Q: What chemical problem does this site on the bacterial ferric uptake regulation protein pose?

A: The target's extended N-terminus offers backbone groups that need hydrogen-bond partners, while the neighboring helix and loops mix greasy and polar side chains. A binder has to suit both surfaces at once. All structures and binding effects here are computed, not measured.

Q: The target sequence is: MLLKAMTNSRNTIQRQLVLSAVRQLQNHPTADEVYQEVQKNCPTISRATVYRNLKLLAEEGEIRLRNISGSPERYDHICSNHYHLRCEQCGKVMDVEMPYMASLDEEVRKRNKYLIKSHDLTFVGLCPECAKKKH

The starting minibinder is: GEDDDDDDLSLLVTIKVEDGKPSALISLTHRGVTNTYPGKVEKISPDRIRITLNGLLAFVADLKARKLYFIQPDMPVYSDKFKNVPGVMPYDLN

The two are predicted to dock like this:
């Protein structure tokens, strides 16, 4: 028995390739890293298409754009507020396992008249692999 | 430009069942270039299989209903409720 289905919904296929690439590249990929991953199965895909889909996915809340100091813009499949470590040796960006510290937002509110929605923290140090190499 | 060429993207899923054993090929055509990959096939039930391309694209084929559903990878598909998830797109299997 032989069965075939053809799809012509280009936006759905391209969007899913980009989304899946972000989810598979667990190092908070840059746009260029996502492009390289998608190219493996779609060699003719353009950078513009990948970047447009990253923007759309972030606008839709499927992924989150992270601005990490000292690093290109990165994309995170985890959209909840959490913290990151940037390794100053290899440049990896890793999740930090701790609860969101809403008390920092509250301390700023107590001392100022700002409307505080959230905050970001990036720790700078060495990832486990780079820390092991240092003596 | 490159935006015009993106309108040519298409995907063909081919399913072959021999001696009760399903296999799948996934062909991605973009800008006149076709790349064909073996799909990883996983039986869900007697008439239903999951097909994945390298963890990037996923489908459920209902061989009795002759329908293919485009789904997110790792989506739970144990019940018919997956059909109601936003973004799940049905296609005819011919």
């Amino acid at each position: 028995m032989l069965l075939k289905a053809m799809t012509n919904s280009r936006n759905t296929i391209q969007r899913q390739l980009v989304l899946s690439a972000v989810r598979q590249l667990q190092n908070h990929p840059t746009a260029d890293e996502v492009y390289q991953e998608v190219q493996k199965n779609c060699p003719t895909i353009s950078r513009a298409t990948v970047y447009r889909n990253l923007k759309l996915l972030a606008e839709e809340g499927e992924i989150r754009l992270r601005n990490i100091s000292g690093s290109p813009e990165r994309y995170d499949h985890i959209c909840s507020n959490h913290y990151h470590l940037r390794c100053e040796q290899c440049g990896k960006v890793m999740d930090v396992e701790m609860p969101y510290m809403a008390s920092l937002d509250e301390e700023v509110r107590k001392r100022n008249k700002y409307l505080i929605k959230s905050h970001d923290l990036t720790f700078v140090g060495l990832c486990p692999e780079c820390a092991k190499k240092k003596h | 430009g490159e935006d015009d060429d993106d309108d040519d993207l298409s995907l063909l899923v081919t399913i072959k069942v021999e001696d009760g054993k399903p296999s799948a090929l996934i062909s991605l055509t973009h800008r006149g270039v076709t790349n064909t990959y073996p799909g990883k096939v996983e039986k869900i039930s007697p008439d239903r299989i999951r097909i994945t391309l390298n963890g990037l694209l996923a489908f459920v084929a209902d061989l009795k209903a002759r329908k293919l559903y485009f789904i997110q990878p790792d989506m739970p598909v144990y019940s018919d409720k997956f059909k109601n998830v936003p973004g799940v797109m049905p296609y005819d299997l011919n």

How do they meet?

A: The binder's first strand pairs with the target's backbone from Met1 to Thr7. Other binder strands cover the target helix around Ile13 and Leu17 and reach the loop around Thr44.

Q: Is the variant with binder Asp7 to Gly a stronger or weaker binder than the starting design?

A: Neither; it is predicted to be about on par. Asp7, in the binder's first helix, rests against target Arg10, which glycine hardly reaches. Binder Asn35 meanwhile picks up target Pro43. The arginine contact seems dispensable, and the starting design remains the parent sequence, the best so far.

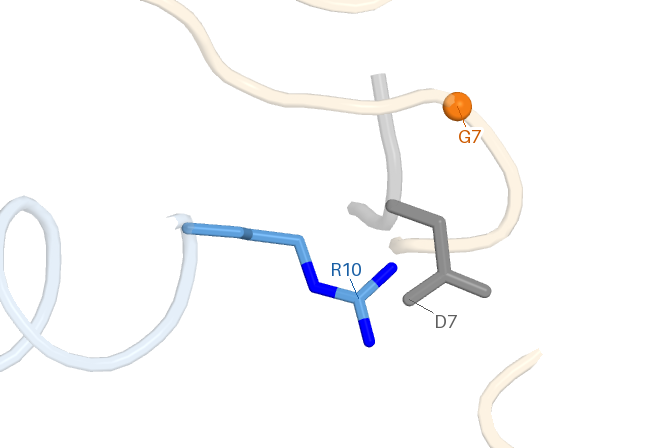
Asp7 to Gly beside target Arg10, with the old side chain gray, the new one orange and target residues blue. Only one of the repeated predictions is pictured each time, with dashes for its possible hydrogen bonds; only those that persist from model to model count as bonds in the text.

Q: Would you expect Leu56 to Ala to loosen the binder's hold?

A: No, it tightens the predicted hold, and the edit is kept. Leu56, in the sixth strand, touches target Leu17, Ser20, Gln24 and Asn41. Alanine retains only the backbone hydrogen bond to Ser20, but binder Asn54 gains a bond to target Asn41, and binder Asn35 meets Pro43. Leucine may be too bulky for this largely polar spot.

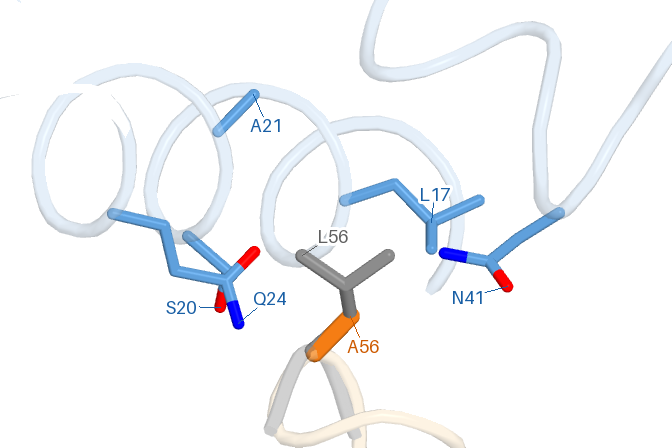
Leu56 to Ala near target Leu17, Ser20, Gln24 and Asn41.

Q: Do Ser10 to Tyr, Val33 to Ser, Leu57 to Tyr and Arg66 to Trp make it a weaker binder?

A: Yes, far weaker by prediction, so all are dropped. In the parent sequence, Ser10 grazes target Met6 and Thr7, Val33 meets Thr44, Leu57 covers Gln16 and Leu17, and Arg66 meets Leu3. The variant cannot be placed reliably on the target. Three new aromatic rings might crowd the interface, but there are no dependable contacts to show it.

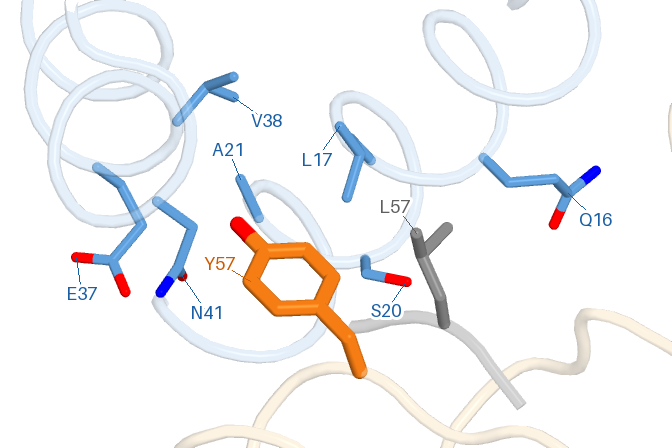
Leu57 to Tyr near target Gln16, Leu17, Ser20 and Asn41.

Q: Relative to the parent sequence, is the variant with Leu11 to Ala and Asn35 to Phe tighter or looser?

A: Tighter, as modelled, and both edits carry forward. Ala11, in the first strand, preserves leucine's backbone bonds to target Thr7 and its contact with Ile13. In the third strand, Phe35 extends asparagine's contact with target Pro43 to Thr44, plausibly because a flat ring covers this loop well. Binder Asp5 also gains a salt bridge to target Arg10 as Asp7 loses one. Neither edit can take the credit alone.

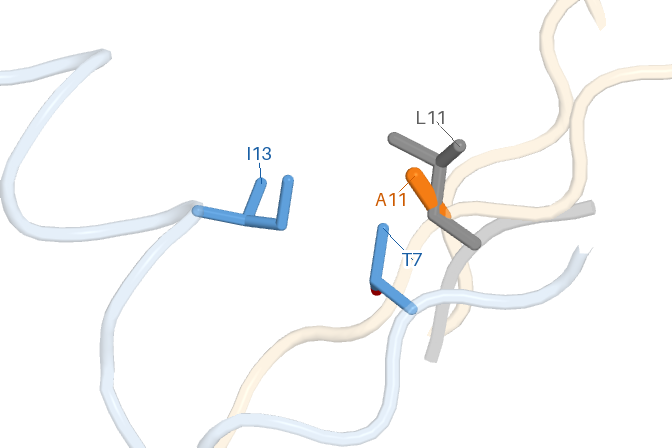
Leu11 to Ala beside target Thr7 and Ile13.

Q: Where does the variant with Asp5 to Asn, Leu9 to Asn, Leu12 to Asn and Phe70 to Met stand?

A: Behind the parent sequence in predicted binding, and it is discarded. Neutral Asn5 loses the salt bridge to target Arg10. Asn9, in a loop, still meets target Ile13 and Gln14 but loses Cys42, and Asn12 only brushes Met6. Met70 keeps phenylalanine's partners, target Thr12, Ile13 and Gln16. Polar amides probably make poor covers for the greasy surfaces the leucines occupy.

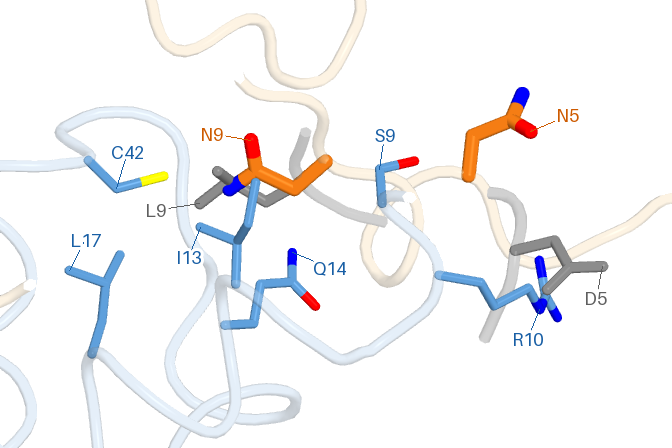
Leu9 to Asn and Asp5 to Asn near target Arg10, Ile13, Gln14 and Cys42.

Q: Is the variant with Thr14 to Tyr, Lys16 to Leu, Val17 to Trp and Tyr37 to Gln stronger or weaker?

A: Weaker, the prediction says, so the parent sequence stays. Along the first strand, Tyr14 adds target Leu2 to its Lys4 contact, Leu16 keeps Leu2, and Trp17 adds Leu3. Gln37, however, loses tyrosine's packing and hydrogen bond with target Asn41, and the Asp5 salt bridge goes. Those losses may outweigh the extra strand contacts.

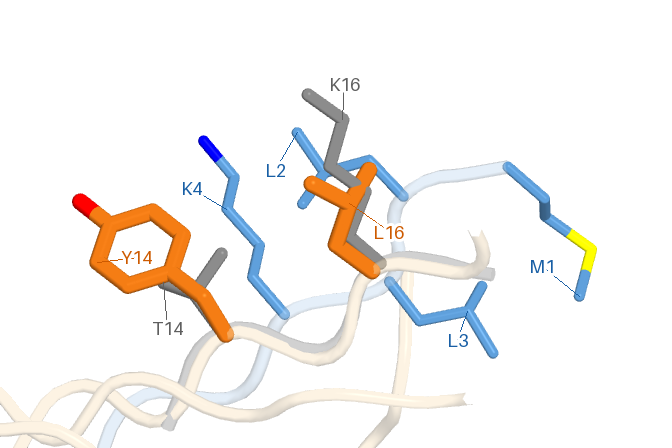
Thr14 to Tyr and Lys16 to Leu along target Met1 to Lys4.

Q: Would you expect Asp8 to Ser, Val17 to Phe, Ala56 to His and Val88 to Tyr to loosen the hold?

A: Yes, the computed hold loosens, and none is kept. In the binder's loops, Ser8 gives up aspartate's contacts with target Arg10 and Asn11, and Tyr88 loses valine's with Thr12. Phe17 meets target Met1 as valine does. His56 adds hydrogen bonds to target Gln24 and Glu37, yet binder Asn54 loses its bond to Asn41. That fits bulk being unwelcome at 56, without isolating it.

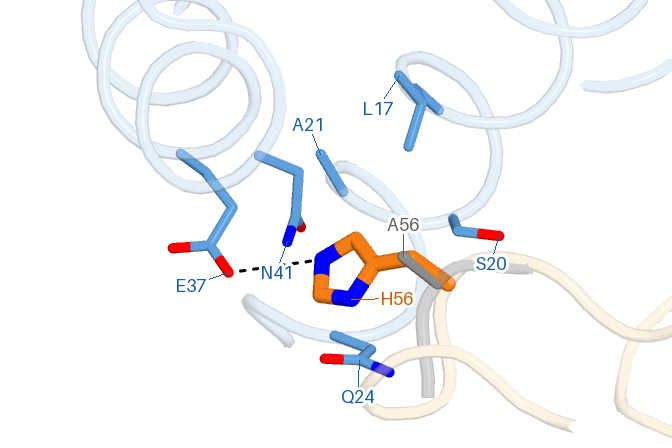
Ala56 to His near target Ser20, Gln24, Glu37 and Asn41.

Q: Do Asp4 to Glu, Lys16 to Met, Tyr91 to Thr and Leu93 to Met weaken binding?

A: No, predicted binding is essentially unchanged, and the parent sequence stands. Neither acid at 4 holds the target, and Met16 only skims target Leu2. Near the binder's C-terminus, Thr91 meets target Ala5 instead of Thr7, while Met93 keeps Leu3 and Ala5 but loses Lys4. Binder Asp6 gains hydrogen bonds as Asp5 and Asp7 lose contacts, suggesting the acidic segment has alternative arrangements.

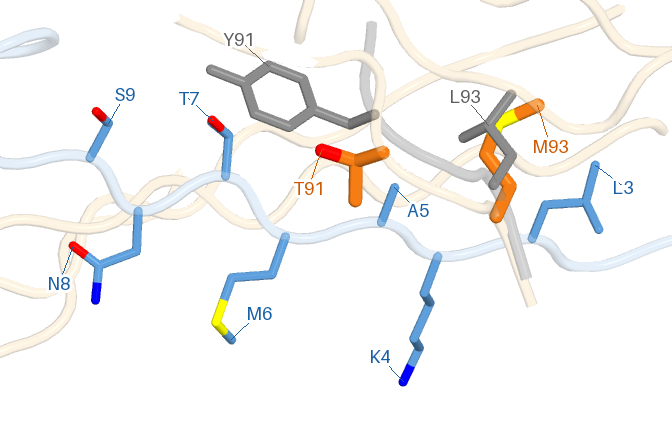
Tyr91 to Thr and Leu93 to Met along target Leu3 to Ser9.

Q: Is the variant with Ala11 to Leu, Phe35 to Gln, Phe70 to Met and Pro73 to Val tighter or looser?

A: Looser in the prediction, and it is set aside. Leu11 keeps its backbone pairing with target Thr7, but Gln35 loses Thr44 and Met70 loses Ile13 and Gln16. Loop position 73 is marginal with either residue. Removing two rings plausibly thins the cover over the target's loop and helix, though the returning leucine may contribute.

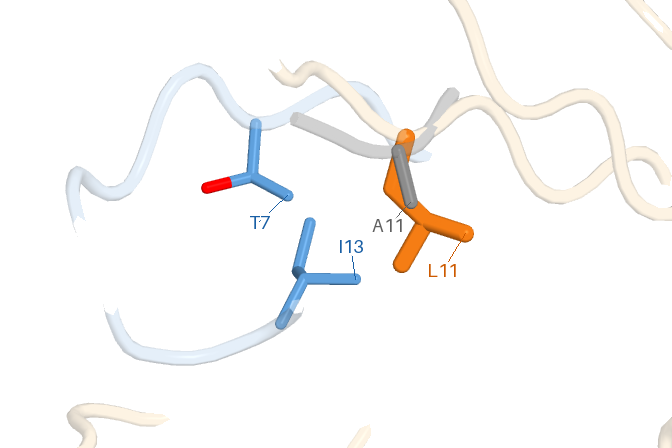
Ala11 to Leu beside target Thr7 and Ile13.

Q: Where do Asp5 to Arg, Asp7 to Thr, Ile15 to Phe and Gln72 to Ser leave the binder?

A: Behind the parent sequence, as computed, so they are not adopted. Arg5 forfeits the salt bridge and carries the same charge as target Arg10. Thr7 loses aspartate's bonds to target Ser46 and Thr49, and Ser72 loses glutamine's to Arg23. Phe15 no longer pairs with target Leu3, and nearby strand contacts fade, perhaps because the ring disturbs the sheet.

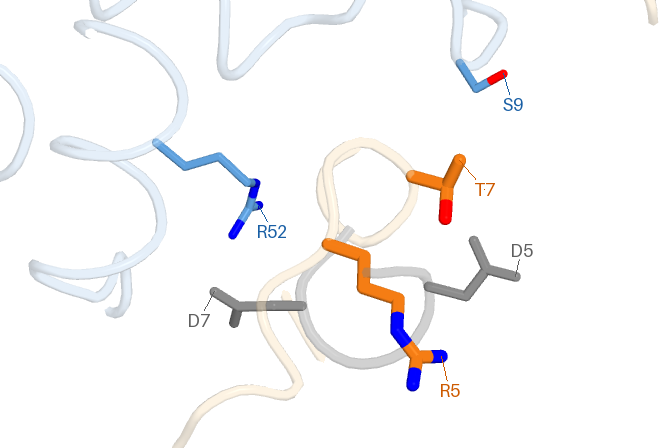
Asp7 to Thr and Asp5 to Arg with target Ser9 and Arg52, the old binder overlaid on the new pose.

Q: Is the Val17 to Tyr variant stronger or weaker?

A: Neither; predicted binding is about the same, and the parent sequence is retained. Tyrosine keeps valine's backbone pairing and packing with target Met1, although binder Arg66 and Leu93 lose contact with target Leu3 and Ala5, respectively. This end of the strand appears to have room for a ring.

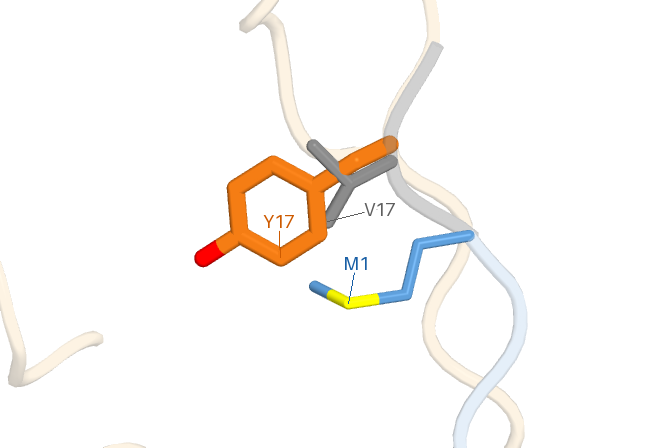
Val17 to Tyr beside target Met1.

Q: Would you expect Asp7 to Leu, Ala11 to Leu, Phe35 to Lys and Ala56 to Gly to loosen the hold?

A: Yes, the modelled hold loosens greatly, and the variant is dropped. Leu7 rests on target Arg10 but cannot make aspartate's bonds to Ser46 and Thr49. Leu11 loses target Ile13, Lys35 loses Thr44, and the Asp5 salt bridge disappears. Gly56 keeps the bond to target Ser20, though glycine may destabilize its strand. Several losses probably add up.

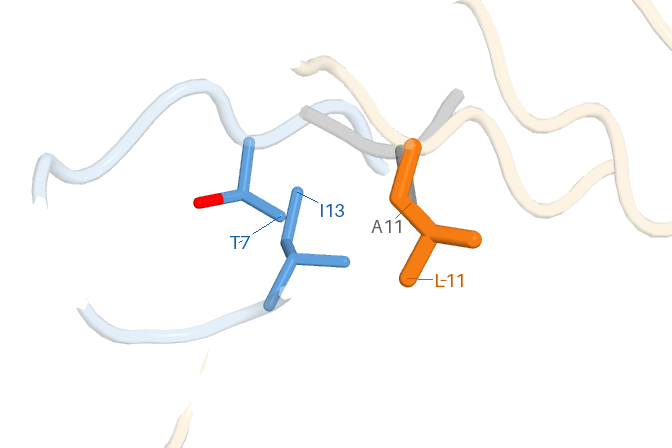
Ala11 to Leu with target Thr7 and Ile13.

Q: Does Ser10 to Asn make it a weaker binder?

A: No, expected binding is about unchanged, and Ser10 stays. Both small polar residues only graze the target around Thr7, so little seems to be at stake.

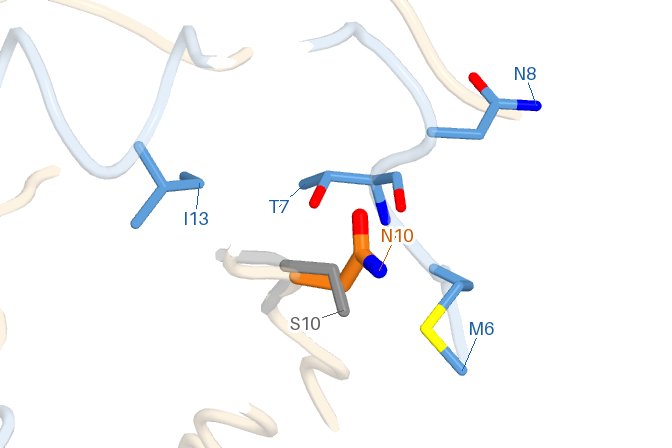
Ser10 to Asn near target Met6, Thr7, Asn8 and Ile13.

Q: Is the variant with Thr14 to Gln and Asn54 to Ser tighter or looser?

A: Neither; predicted affinity roughly matches the parent sequence, which stays. Gln14 lies against target Lys4 as threonine does. In the loop, Ser54 keeps the backbone bond to target Gln24 but loses the bond to Asn41. That bond therefore seems unlikely to explain the benefit of Ala56 by itself.

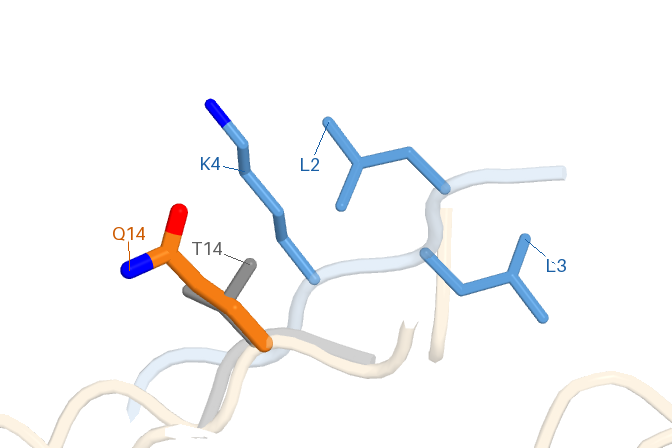
Thr14 to Gln beside target Leu2, Leu3 and Lys4.

Q: Where does the variant with Gly55 to Arg and Leu93 to Asp stand?

A: Behind in predicted binding, and it is not kept. Arg55 preserves glycine's backbone bond to target Gln24. Leu93 covers target Leu3, Lys4 and Ala5, whereas aspartate scarcely reaches Lys4, and binder Asn94 loses its backbone pairing there. A charge probably suits this greasy patch poorly, even beside a lysine.

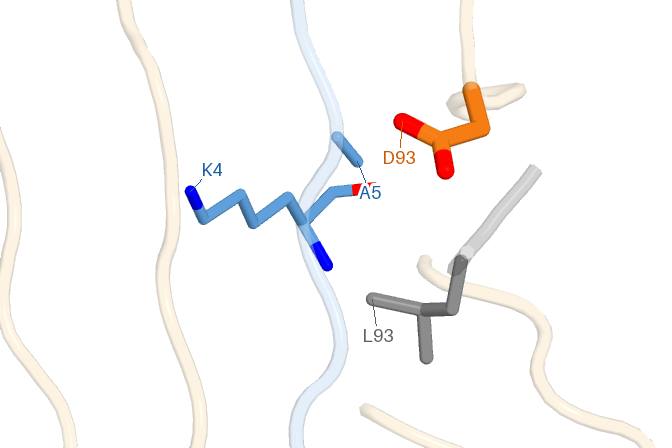
Leu93 to Asp near target Lys4 and Ala5, the old binder overlaid on the new pose.

Q: Is the variant with Leu9 to Ile, Val17 to Tyr, Val85 to Ala and Met89 to Glu stronger or weaker?

A: Stronger by prediction, and it becomes the parent sequence. Ile9 still contacts target Ile13, Gln14 and Cys42, Tyr17 keeps Met1, and Ala85 sheds only a faint contact with Gln16. In the eighth strand, Glu89 hydrogen-bonds to target Ser9 and Thr12, where methionine has no lasting partner. A carboxylate accepting bonds from hydroxyls is a plausible gain, but only Tyr17 appears on its own earlier, with no clear effect.

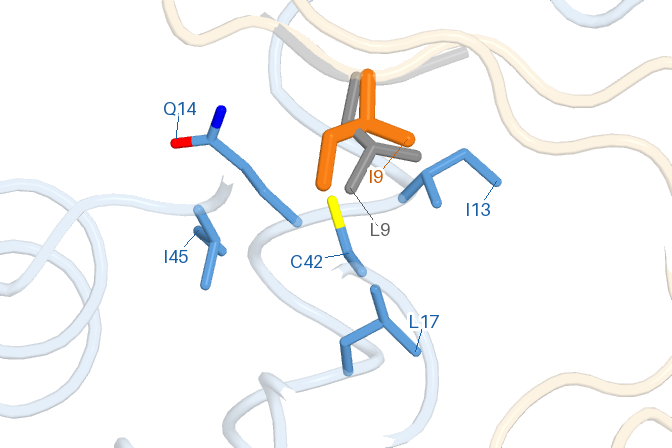
Leu9 to Ile among target Ile13, Gln14, Leu17, Cys42 and Ile45.

Q: Would you expect Ser10 to Asn to loosen this parent sequence's hold?

A: No, the predicted hold is much the same, and serine remains. Asparagine brushes target Thr7 and Asn8, while binder His30 loses Ile45. Position 10 again looks peripheral.

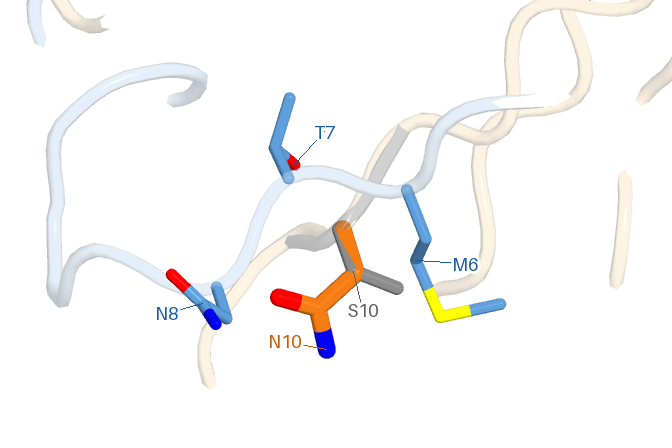
Ser10 to Asn near target Met6, Thr7 and Asn8.

Q: Do Tyr17 to Phe and Asp92 to Trp weaken binding?

A: No, computed binding is about level, and neither is adopted. Phe17 keeps the same contacts with target Met1, so the hydroxyl seems unnecessary. Trp92, like aspartate, only skims target Lys4 and Ala5.

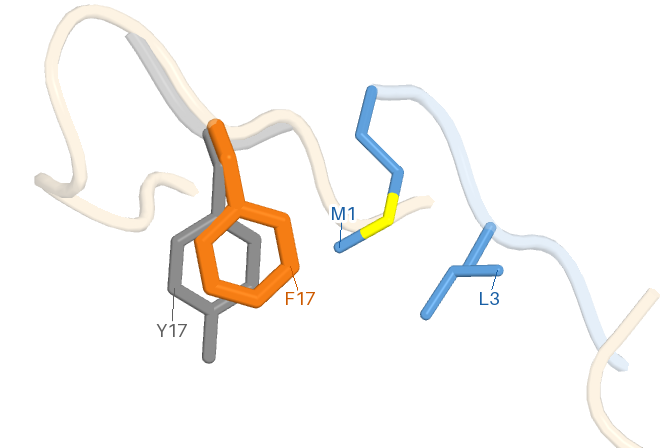
Tyr17 to Phe beside target Met1 and Leu3.

Q: Is the variant with Ile9 to Leu, Ala56 to Gln, Leu57 to Lys and Phe59 to Tyr tighter or looser?

A: Far looser, as predicted, and it is discarded. Leu9 keeps the same partners, and position 59 stays marginal. Gln56 adds hydrogen bonds to target Glu37 and Asn41, but Lys57 largely loses leucine's contacts with Ile13, Gln16 and Leu17. A charge on that greasy helix face is a likely cost, perhaps compounded by bulk at 56.

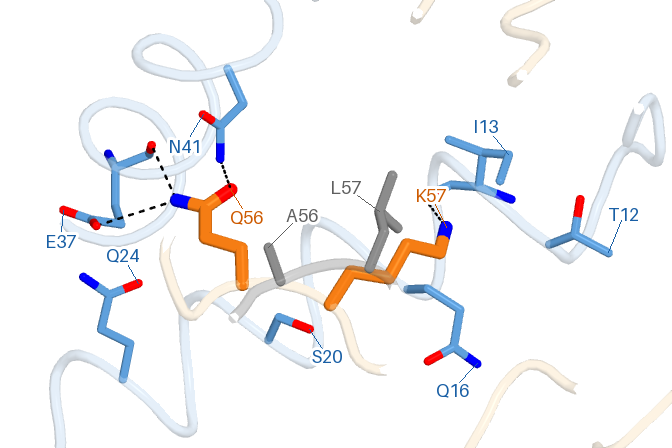
Ala56 to Gln and Leu57 to Lys near target Ile13, Gln16, Glu37 and Asn41.

Q: Which design comes out best overall?

A: The one combining Leu9 to Ile, Leu11 to Ala, Val17 to Tyr, Asn35 to Phe, Leu56 to Ala, Val85 to Ala and Met89 to Glu. It is predicted to bind far better than the start, with a confidently modelled interface.

Its sequence is: GEDDDDDDISALVTIKYEDGKPSALISLTHRGVTFTYPGKVEKISPDRIRITLNGALAFVADLKARKLYFIQPDMPVYSDKFKNAPGVEPYDLN

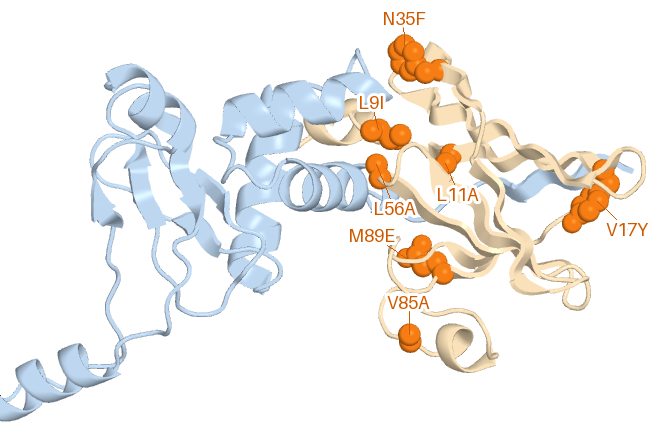
The final complex, with the target pale blue, the binder pale orange and side chains that differ from the start as orange spheres.

Q: What does this target want from a binder?

A: The predictions favor intact backbone pairing from binder positions 11, 13, 15, 17 and 94 to the target's N-terminal stretch, flanked by hydrophobic side chains at 12 and 93. Around target Ile13 they favor nonpolar Ile9, Leu57 and Phe70, with small Ala11. Rings at binder 35 and 37 suit target Asn41 to Thr44, while binder acids at 5, 7, 8 and 89 find polar partners. Binder positions 10 and 17 tolerate some variation.

The clearest single lesson is alanine over leucine at 56, since the other preferences come mostly from contacts and combined edits. The predictions argue against bulk at 56, charges at 57 or 93, polar replacements at 9 and 12, and removing the rings at 35, 37 and 70.